Interviewer: Our starting design is a 63-residue minibinder against a DUF1273 domain-containing protein from Eubacteriales.

The target sequence is: MFASQENGRKDISVCFTGHRAIPPQELPALTERLDRVLEALYQHGFRDFICGGALGFDTLAAQRILLMRTHHADVRLRLAIPCSTQSARWKASDCLIYEQLLYAADETVVLSSHYYEGCMYMRNRYMVDNSAFCVCYLNRQKGGTMYTALYAMQEGLPLLNLAIASDCERLIQKTKV

The starting binder is: MKRKKKGPLNLSPKKMAEIIAKLYGGELSYEEVKDFVLDFLDDEELEEFKNYYEELVKKKKAQ

Modelled complex:
Amino acid sequence: MFASQENGRKDISVCFTGHRAIPPQELPALTERLDRVLEALYQHGFRDFICGGALGFDTLAAQRILLMRTHHADVRLRLAIPCSTQSARWKASDCLIYEQLLYAADETVVLSSHYYEGCMYMRNRYMVDNSAFCVCYLNRQKGGTMYTALYAMQEGLPLLNLAIASDCERLIQKTKV
Amino acid sequence: MKRKKKGPLNLSPKKMAEIIAKLYGGELSYEEVKDFVLDFLDDEELEEFKNYYEELVKKKKAQ
């Protein structure tokens, strides 16, 4: 059982959104870029990192945040879960990883006790509404990532797309790393 | 004939074109991004989006 704490930490919070599939050939470069962006965000004062717990990019981001936490102890991972049955149809290996993330996360909020149409959308809005920065992995795949990116930009959040190297390099060059 | 919009985004076609051109660094054509916006724009809004988006991409190439 997890208790959620939403105590106005928005100014130091970053949300993550991206596709559920990452082409295997893109994964090494994406992971390296994500690590560099996470460190840059940390150096800019961000400490609270919010992920949705879905497959693909959500899982990758959560794993890399946990790795960063091993050398920056004030890093926090929050999981925003759309419904208690999010993993109900996932294969066993994916469920194991998900359970490991739930165990390791500093905070978890479960937004609904049951699945309903739109719960993924509402989870994504929750993450954006509680963040001051958005990191996305948005390539040419269809899915909900475009909606979340559009919503974040509508709400005025700075947003960085990991699929676009030049955006990432500008952030990285502004840090002392 | 009319497509139903998905969800309550409050973005004009012009603003949506600005955002999407920025998200992809101006590197994708209208035809490459059209399918992403079909859920959010009706047919009239899509035509406005196309016009703004193509101008933004054209301007970026001229720089």

How does it sit?

Designer: Every structure and binding outcome here is a computed prediction, not a measurement. The residues we name above 100 are the target's, and the rest are the binder's. L9 and L11 in a loop, I19 and I20 in the first helix, and F40 in the second surround L150 on a target helix. L23 rests against L138, A149 and L159, with Y24 nearby. E32 and D35 form salt bridges with R140 and K142.

Interviewer: The first candidate has I20A, K22E, L23E and F36M. I20 touches M146 and L150, K22 touches M153, and F36 touches R140 and M146. L23 adds a backbone hydrogen bond to N161 to its packing. What's the predicted effect on binding?

Designer: Negative, and strongly so. No reliable pose emerges. Putting a charge into L23's hydrophobic site is a likely cause, though any of the four could contribute.

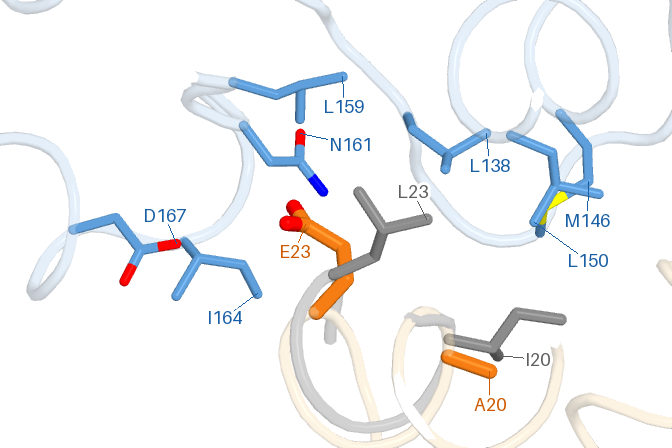
L23E and I20A overlaid on the earlier pose near L138, M146, L150 and L159, with old side chains gray, new ones orange and target residues blue. Only one of the repeated predictions is pictured each time, with dashes for its possible hydrogen bonds; the text counts only contacts that most of the models share.

Interviewer: Again from the start, take I20V and G25N. I20 lies on M146 and L150, while G25 grazes I164. Is the prediction a stronger binder, a weaker one, or no change?

Designer: Stronger, so this becomes the working design. N25 lies against I164 and hydrogen-bonds to S166, while V20 only brushes L150. Y24's packing on N139 and D35's salt bridge drop out. Asparagine's reach to a polar partner may outweigh those losses, but the substitutions aren't separated.

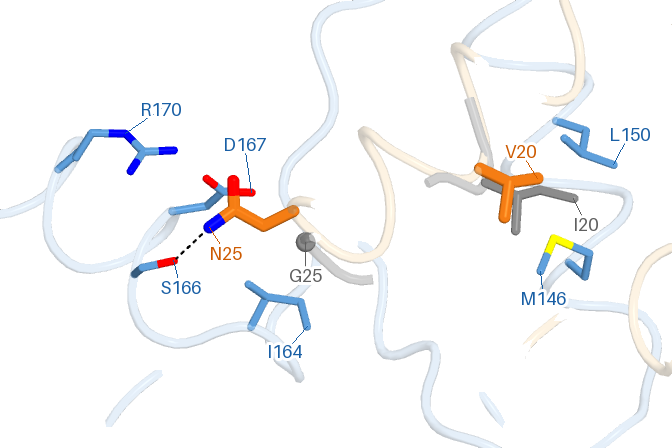
G25N and I20V with the target's M146, L150, I164 and S166.

Interviewer: Next are N10K and F36Q. N10's backbone hydrogen-bonds to Q154, and F36 now contacts R140, K142 and M146. How would you characterise the impact on the modelled bound state?

Designer: It's stabilised, and both substitutions join the working design. K10 keeps the backbone bond. Q36 still touches R140 and M146 and adds a hydrogen bond to N139's backbone. Elsewhere, V20 gains M146 and D35 gains K142. Glutamine may suit this partly polar edge better than an aromatic ring, though K10 could share the credit.

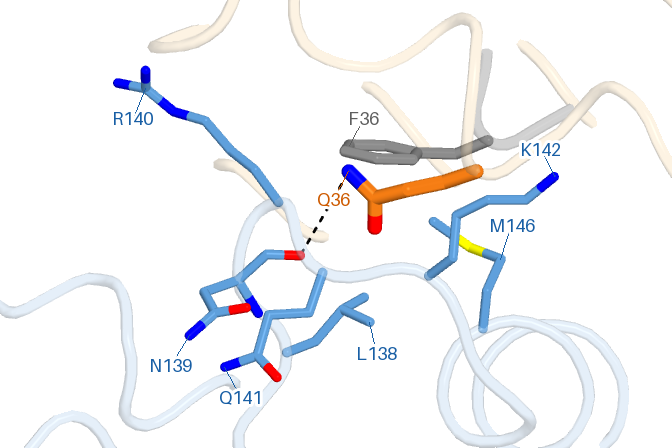
F36Q with the target's N139, R140, K142 and M146.

Interviewer: Consider L11I, M16L, E27D and Q36A. L11 touches L150 and Q154, M16 touches L150, E27 touches I164, and Q36 has the contacts you just described. Should I prioritize this candidate?

Designer: No, predicted binding falls sharply. L16 keeps L150, but I11 just skims Q154, A36 hardly reaches M146, and D27 has no stable partner. L9 loses Y151, K10 its hydrogen bond, and L28 its contact with R140. Shorter or reshaped side chains seem to loosen several places at once.

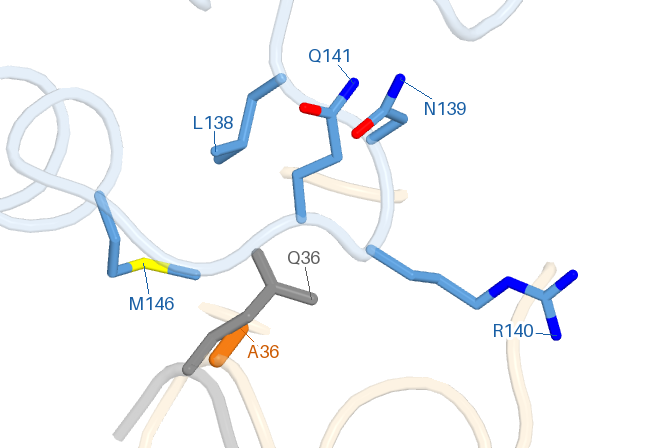
Q36A with the target's N139, R140 and M146.

Interviewer: What about L9M with Y24V? L9 sits against Y147, L150 and Y151. Y24 contacts L138, N139 and M146 and hydrogen-bonds to N139's backbone. What effect is expected?

Designer: A very negative one, with no dependable placement on the target. Valine has neither tyrosine's reach nor its hydroxyl, which could explain it, but L9M may hurt too.

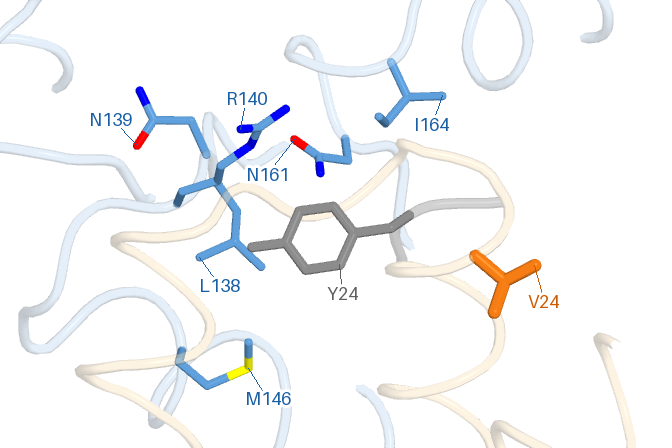
Y24V overlaid on the earlier pose near L138, N139 and M146.

Interviewer: Now P8Q, L11I, N25M and L28V. P8 grazes R125 and Y147, L11 touches L150 and Q154, N25 bonds to S166, and L28 leans on R140. Stronger, weaker or unchanged?

Designer: Weaker, by prediction. Q8 and I11 keep the same partners. M25 lies on I164 without the bond to S166, and V28 no longer holds R140. Those two losses are plausible causes.

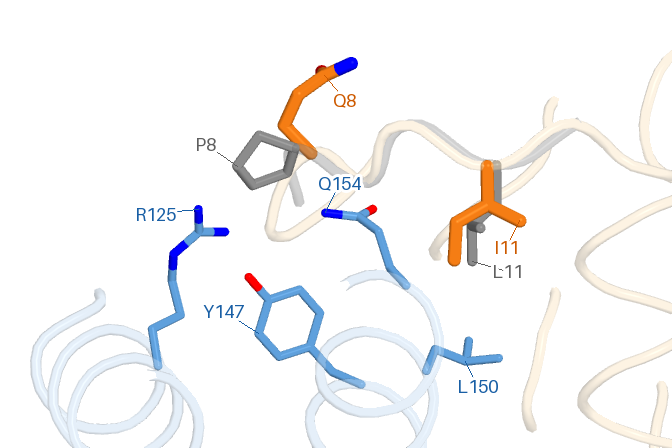
L11I and P8Q with the target's R125, Y147, L150 and Q154.

Interviewer: Take K10N and L11N, where K10's backbone bonds to Q154 and L11 covers L150 and Q154. What happens to the bound state?

Designer: It's predicted to be severely destabilised, leaving no trustworthy pose. The starting design docks with N10, so suspicion falls on L11N. A small polar amide is a poor cover for the hydrophobic L150.

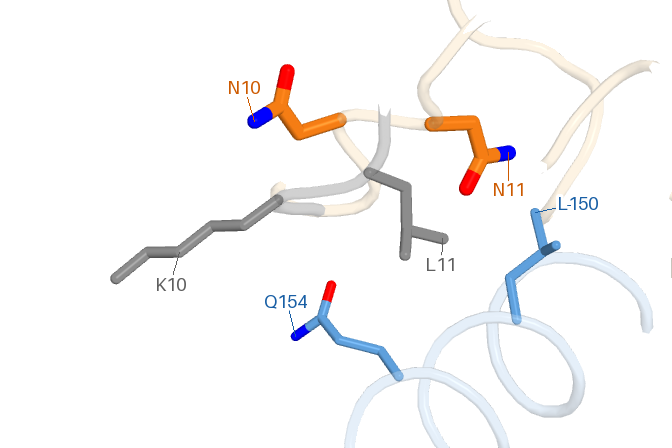
L11N and K10N overlaid on the earlier pose near L150 and Q154.

Interviewer: Then there's L23Q with Y24F. L23 contacts L138, A149 and L159 and bonds to N161. Y24 contacts L138, N139 and M146 and bonds to N139. Is this one to prioritize?

Designer: No, expected binding falls. Q23 touches L138 and hydrogen-bonds to N161, but loses A149 and L159. F24 contacts N139, R140 and M146, with no hydroxyl to bond. K10 gains packing on Q154 and K22 a salt bridge to D167, yet these apparently can't offset the lost packing and hydrogen bond.

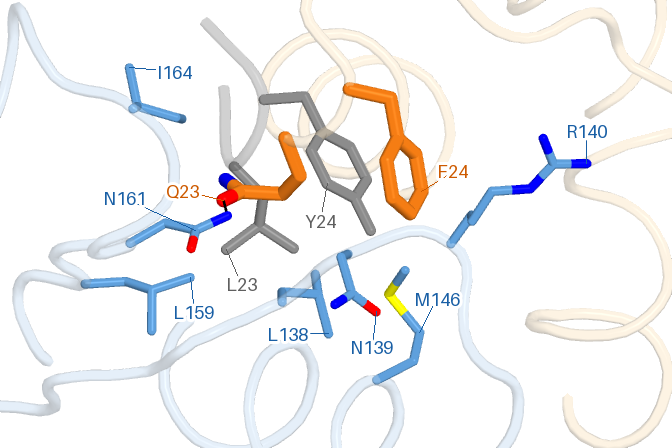
L23Q and Y24F with the target's L138, N139, M146, L159 and N161.

Interviewer: How about L23M and Q36F? They replace the leucine on L138, A149 and L159, and the glutamine that bonds to N139 beside R140 and M146. What's the computed effect?

Designer: Strongly negative. M23 keeps L138, A149 and the N161 bond, trading L159 for M146 and L150. F36 touches R140, K142 and M146 without bonding to N139. This undoes part of an earlier gain, and methionine may fit differently, but the contacts don't explain so large a drop.

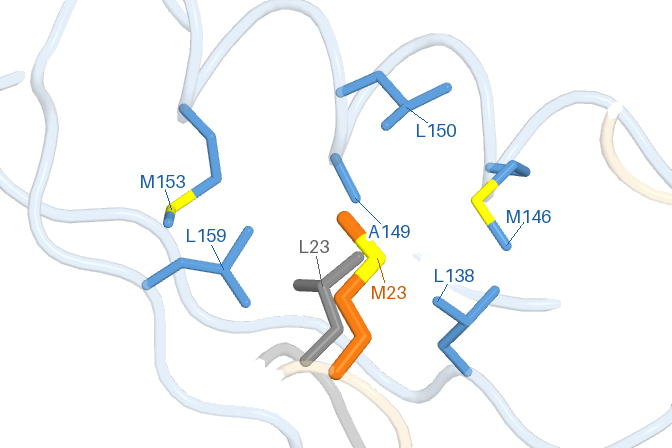
L23M with the target's L138, M146, A149, L150 and L159.

Interviewer: Another candidate combines L9Y, K22R, L23F and E27K. L9 touches Y147, L150 and Y151, K22 touches M153, L23 has its usual site, and E27 touches I164. Which bin: stronger, weaker or no change?

Designer: Much weaker in the prediction, and the pose shifts. Y9 swaps its packing for a backbone bond to Q154. F23 contacts L138, M146, L159, N161 and I164, R22 reaches I164 and pairs with D167, and K27 has no lasting contact. Both L11 and I19 come off L150. The larger rings may push the binder out of register, which new contacts don't repair.

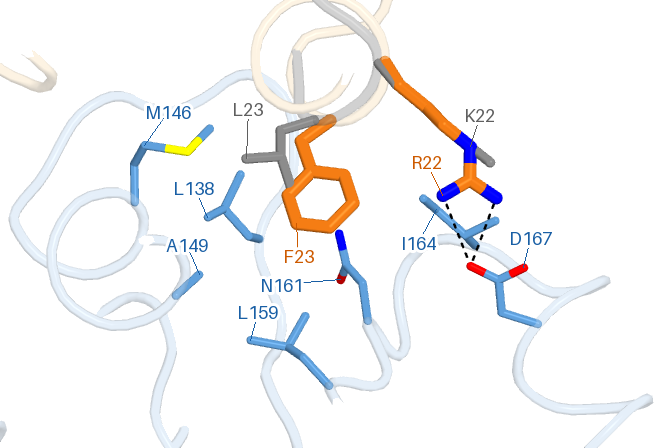
L23F and K22R near L138, L159, I164 and D167, with the old binder overlaid on the new pose.

Interviewer: Try N25D and Q36M. N25 bonds to S166, and Q36 bonds to N139 while touching R140 and M146. How does the modelled bound state respond?

Designer: It's essentially unaltered, so the working design stays. D25 keeps the S166 bond and touches I164. M36 retains R140 and M146 without the hydrogen bond, and V20 loses M146. Unless the substitutions offset each other, a long, flexible side chain at 36 may matter more than that bond.

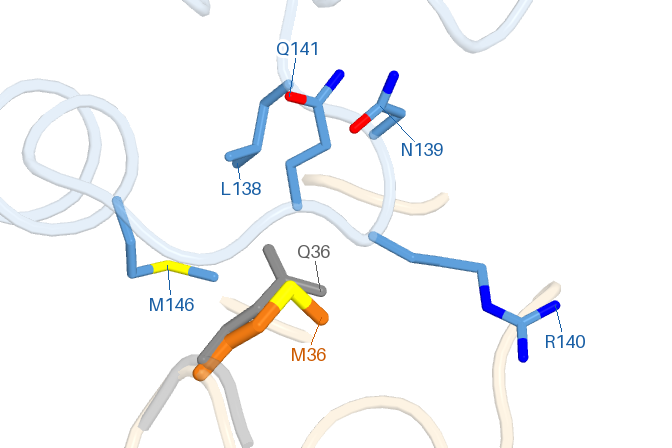
Q36M with the target's N139, R140 and M146.

Interviewer: Next, L9K and L11E. Both leucines touch L150, with L9 also on Y147 and Y151, and L11 on Q154. Should I prioritize the pair?

Designer: No, predicted binding drops steeply, and no convincing pose remains. Charged groups are costly to take out of water, so they probably can't replace leucines on this largely hydrophobic surface.

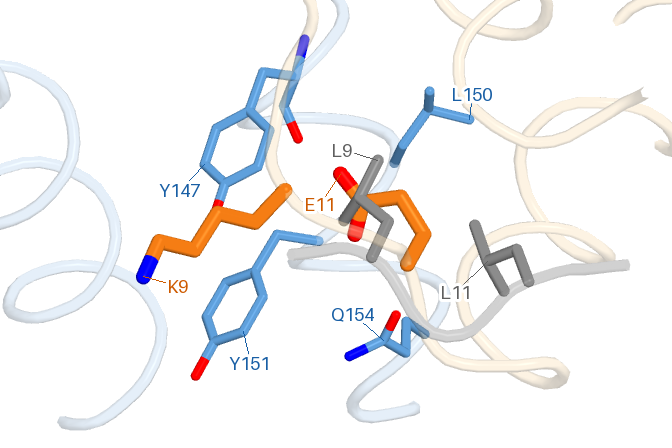
L9K and L11E overlaid on the earlier pose near Y147, L150, Y151 and Q154.

Interviewer: And L23V with F40W? L23 sits on L138, A149 and L159, and F40 currently on M146, Y147 and L150. In a word?

Designer: Negative, with a large predicted loss and no settled pose. Valine may be too short for its site, or tryptophan too bulky for its own. The pair can't tell us which.

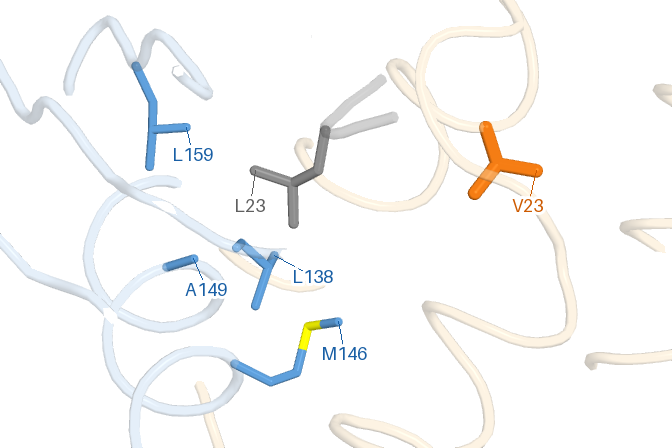
L23V overlaid on the earlier pose near L138, A149 and L159.

Interviewer: Now K22R, G26A, E27Q and N51K. K22 touches M153 and E27 touches I164. G26 in the loop and N51 in the third helix make no steady contact. Stronger, weaker or the same?

Designer: A stronger binder is predicted, and all four enter the working design. R22 and Q27 keep the same partners, and A26 and K51 still have none, so contacts don't explain the gain. Alanine might stiffen the loop, or the more positive charge might help.

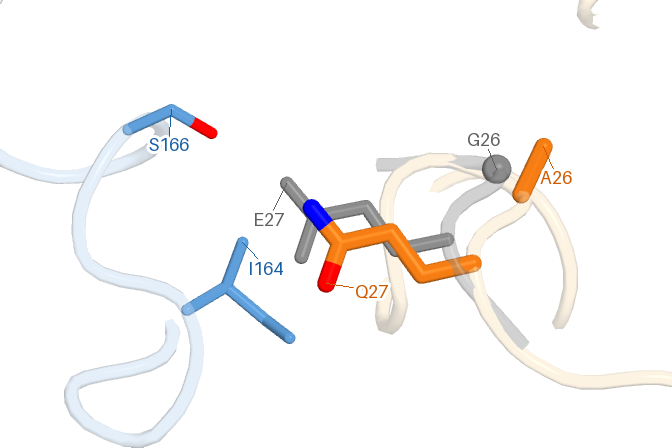
E27Q and G26A with the target's I164 and S166.

Interviewer: Take L9V and L11Y. L9 is still on Y147, L150 and Y151, and L11 on L150 and Q154. What's the impact on the bound state?

Designer: The prediction has it heavily destabilised. Both new residues keep those partners, and Y11 even adds hydrogen bonding to the backbone at L150 and Q154. Q27 loses I164, which hardly accounts for such a fall. Leucine's shape may simply fit better.

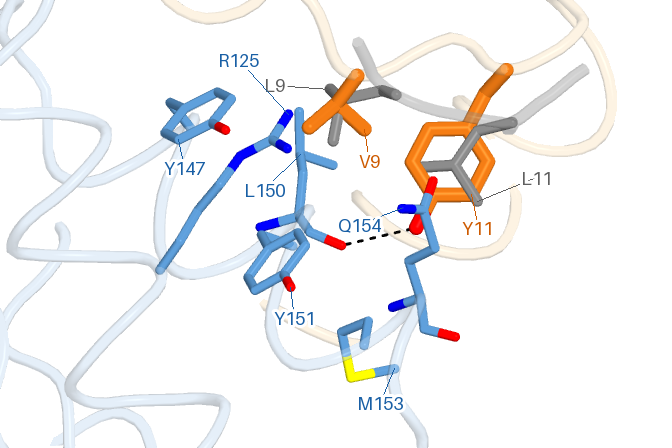
L9V and L11Y with the target's Y147, L150, Y151 and Q154.

Interviewer: What of E32L and F40G? E32 packs against R140 and forms a salt bridge with it, and F40 rests on Y147 and L150. Worth prioritizing?

Designer: No, expected binding falls a long way. L32 touches R140 but can't pair with its charge, and G40 has no stable contact. R22 also loses M153, and Q27 loses I164. Both the missing ring and the missing salt bridge could matter, and glycine may weaken the helix.

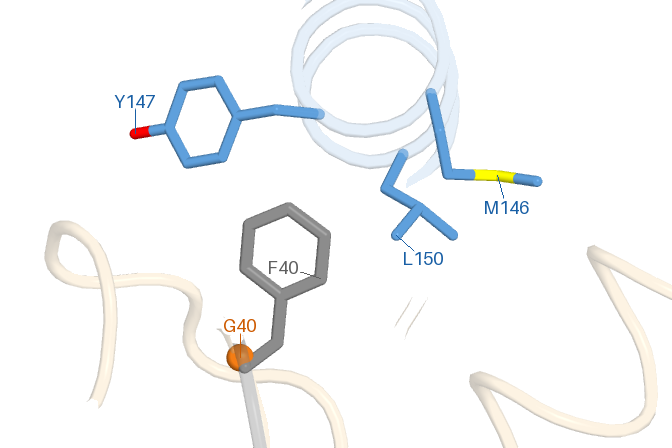
F40G with the target's M146, Y147 and L150.

Interviewer: Which design comes out best overall?

Designer: The one carrying N10K, I20V, K22R, G25N, G26A, E27Q, F36Q and N51K. It's predicted to bind far better than the start, with a confidently modelled interface.

Its sequence is: MKRKKKGPLKLSPKKMAEIVARLYNAQLSYEEVKDQVLDFLDDEELEEFKKYYEELVKKKKAQ

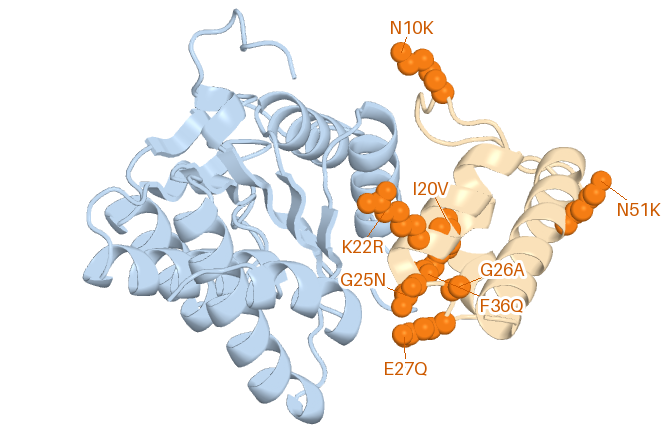
The final complex, with the target pale blue, the binder pale orange, and side chains that differ from the start as orange spheres.

Interviewer: So what does this target want from a binder?

Designer: The predictions favor hydrophobic cover around the target's M146, Y147 and L150, supplied by L9, L11, M16, I19, V20 and F40. They favor leucine at 23, against L138, A149 and L159, and tyrosine at 24, bonding to N139's backbone. Every candidate altering 9, 11, 23, 24 or 40 fares worse, though always with more than one substitution.

Around the edge, they favor asparagine or aspartate at 25 for S166, and glutamine or possibly methionine at 36. Keeping E32 and L28 against R140 also looks prudent. They disfavor polar or charged replacements for the central leucines, changes to those leucines' size or branching, and stripping the side chain at 36 or 40. An added hydrogen bond or salt bridge isn't expected to make up for disturbing that central fit.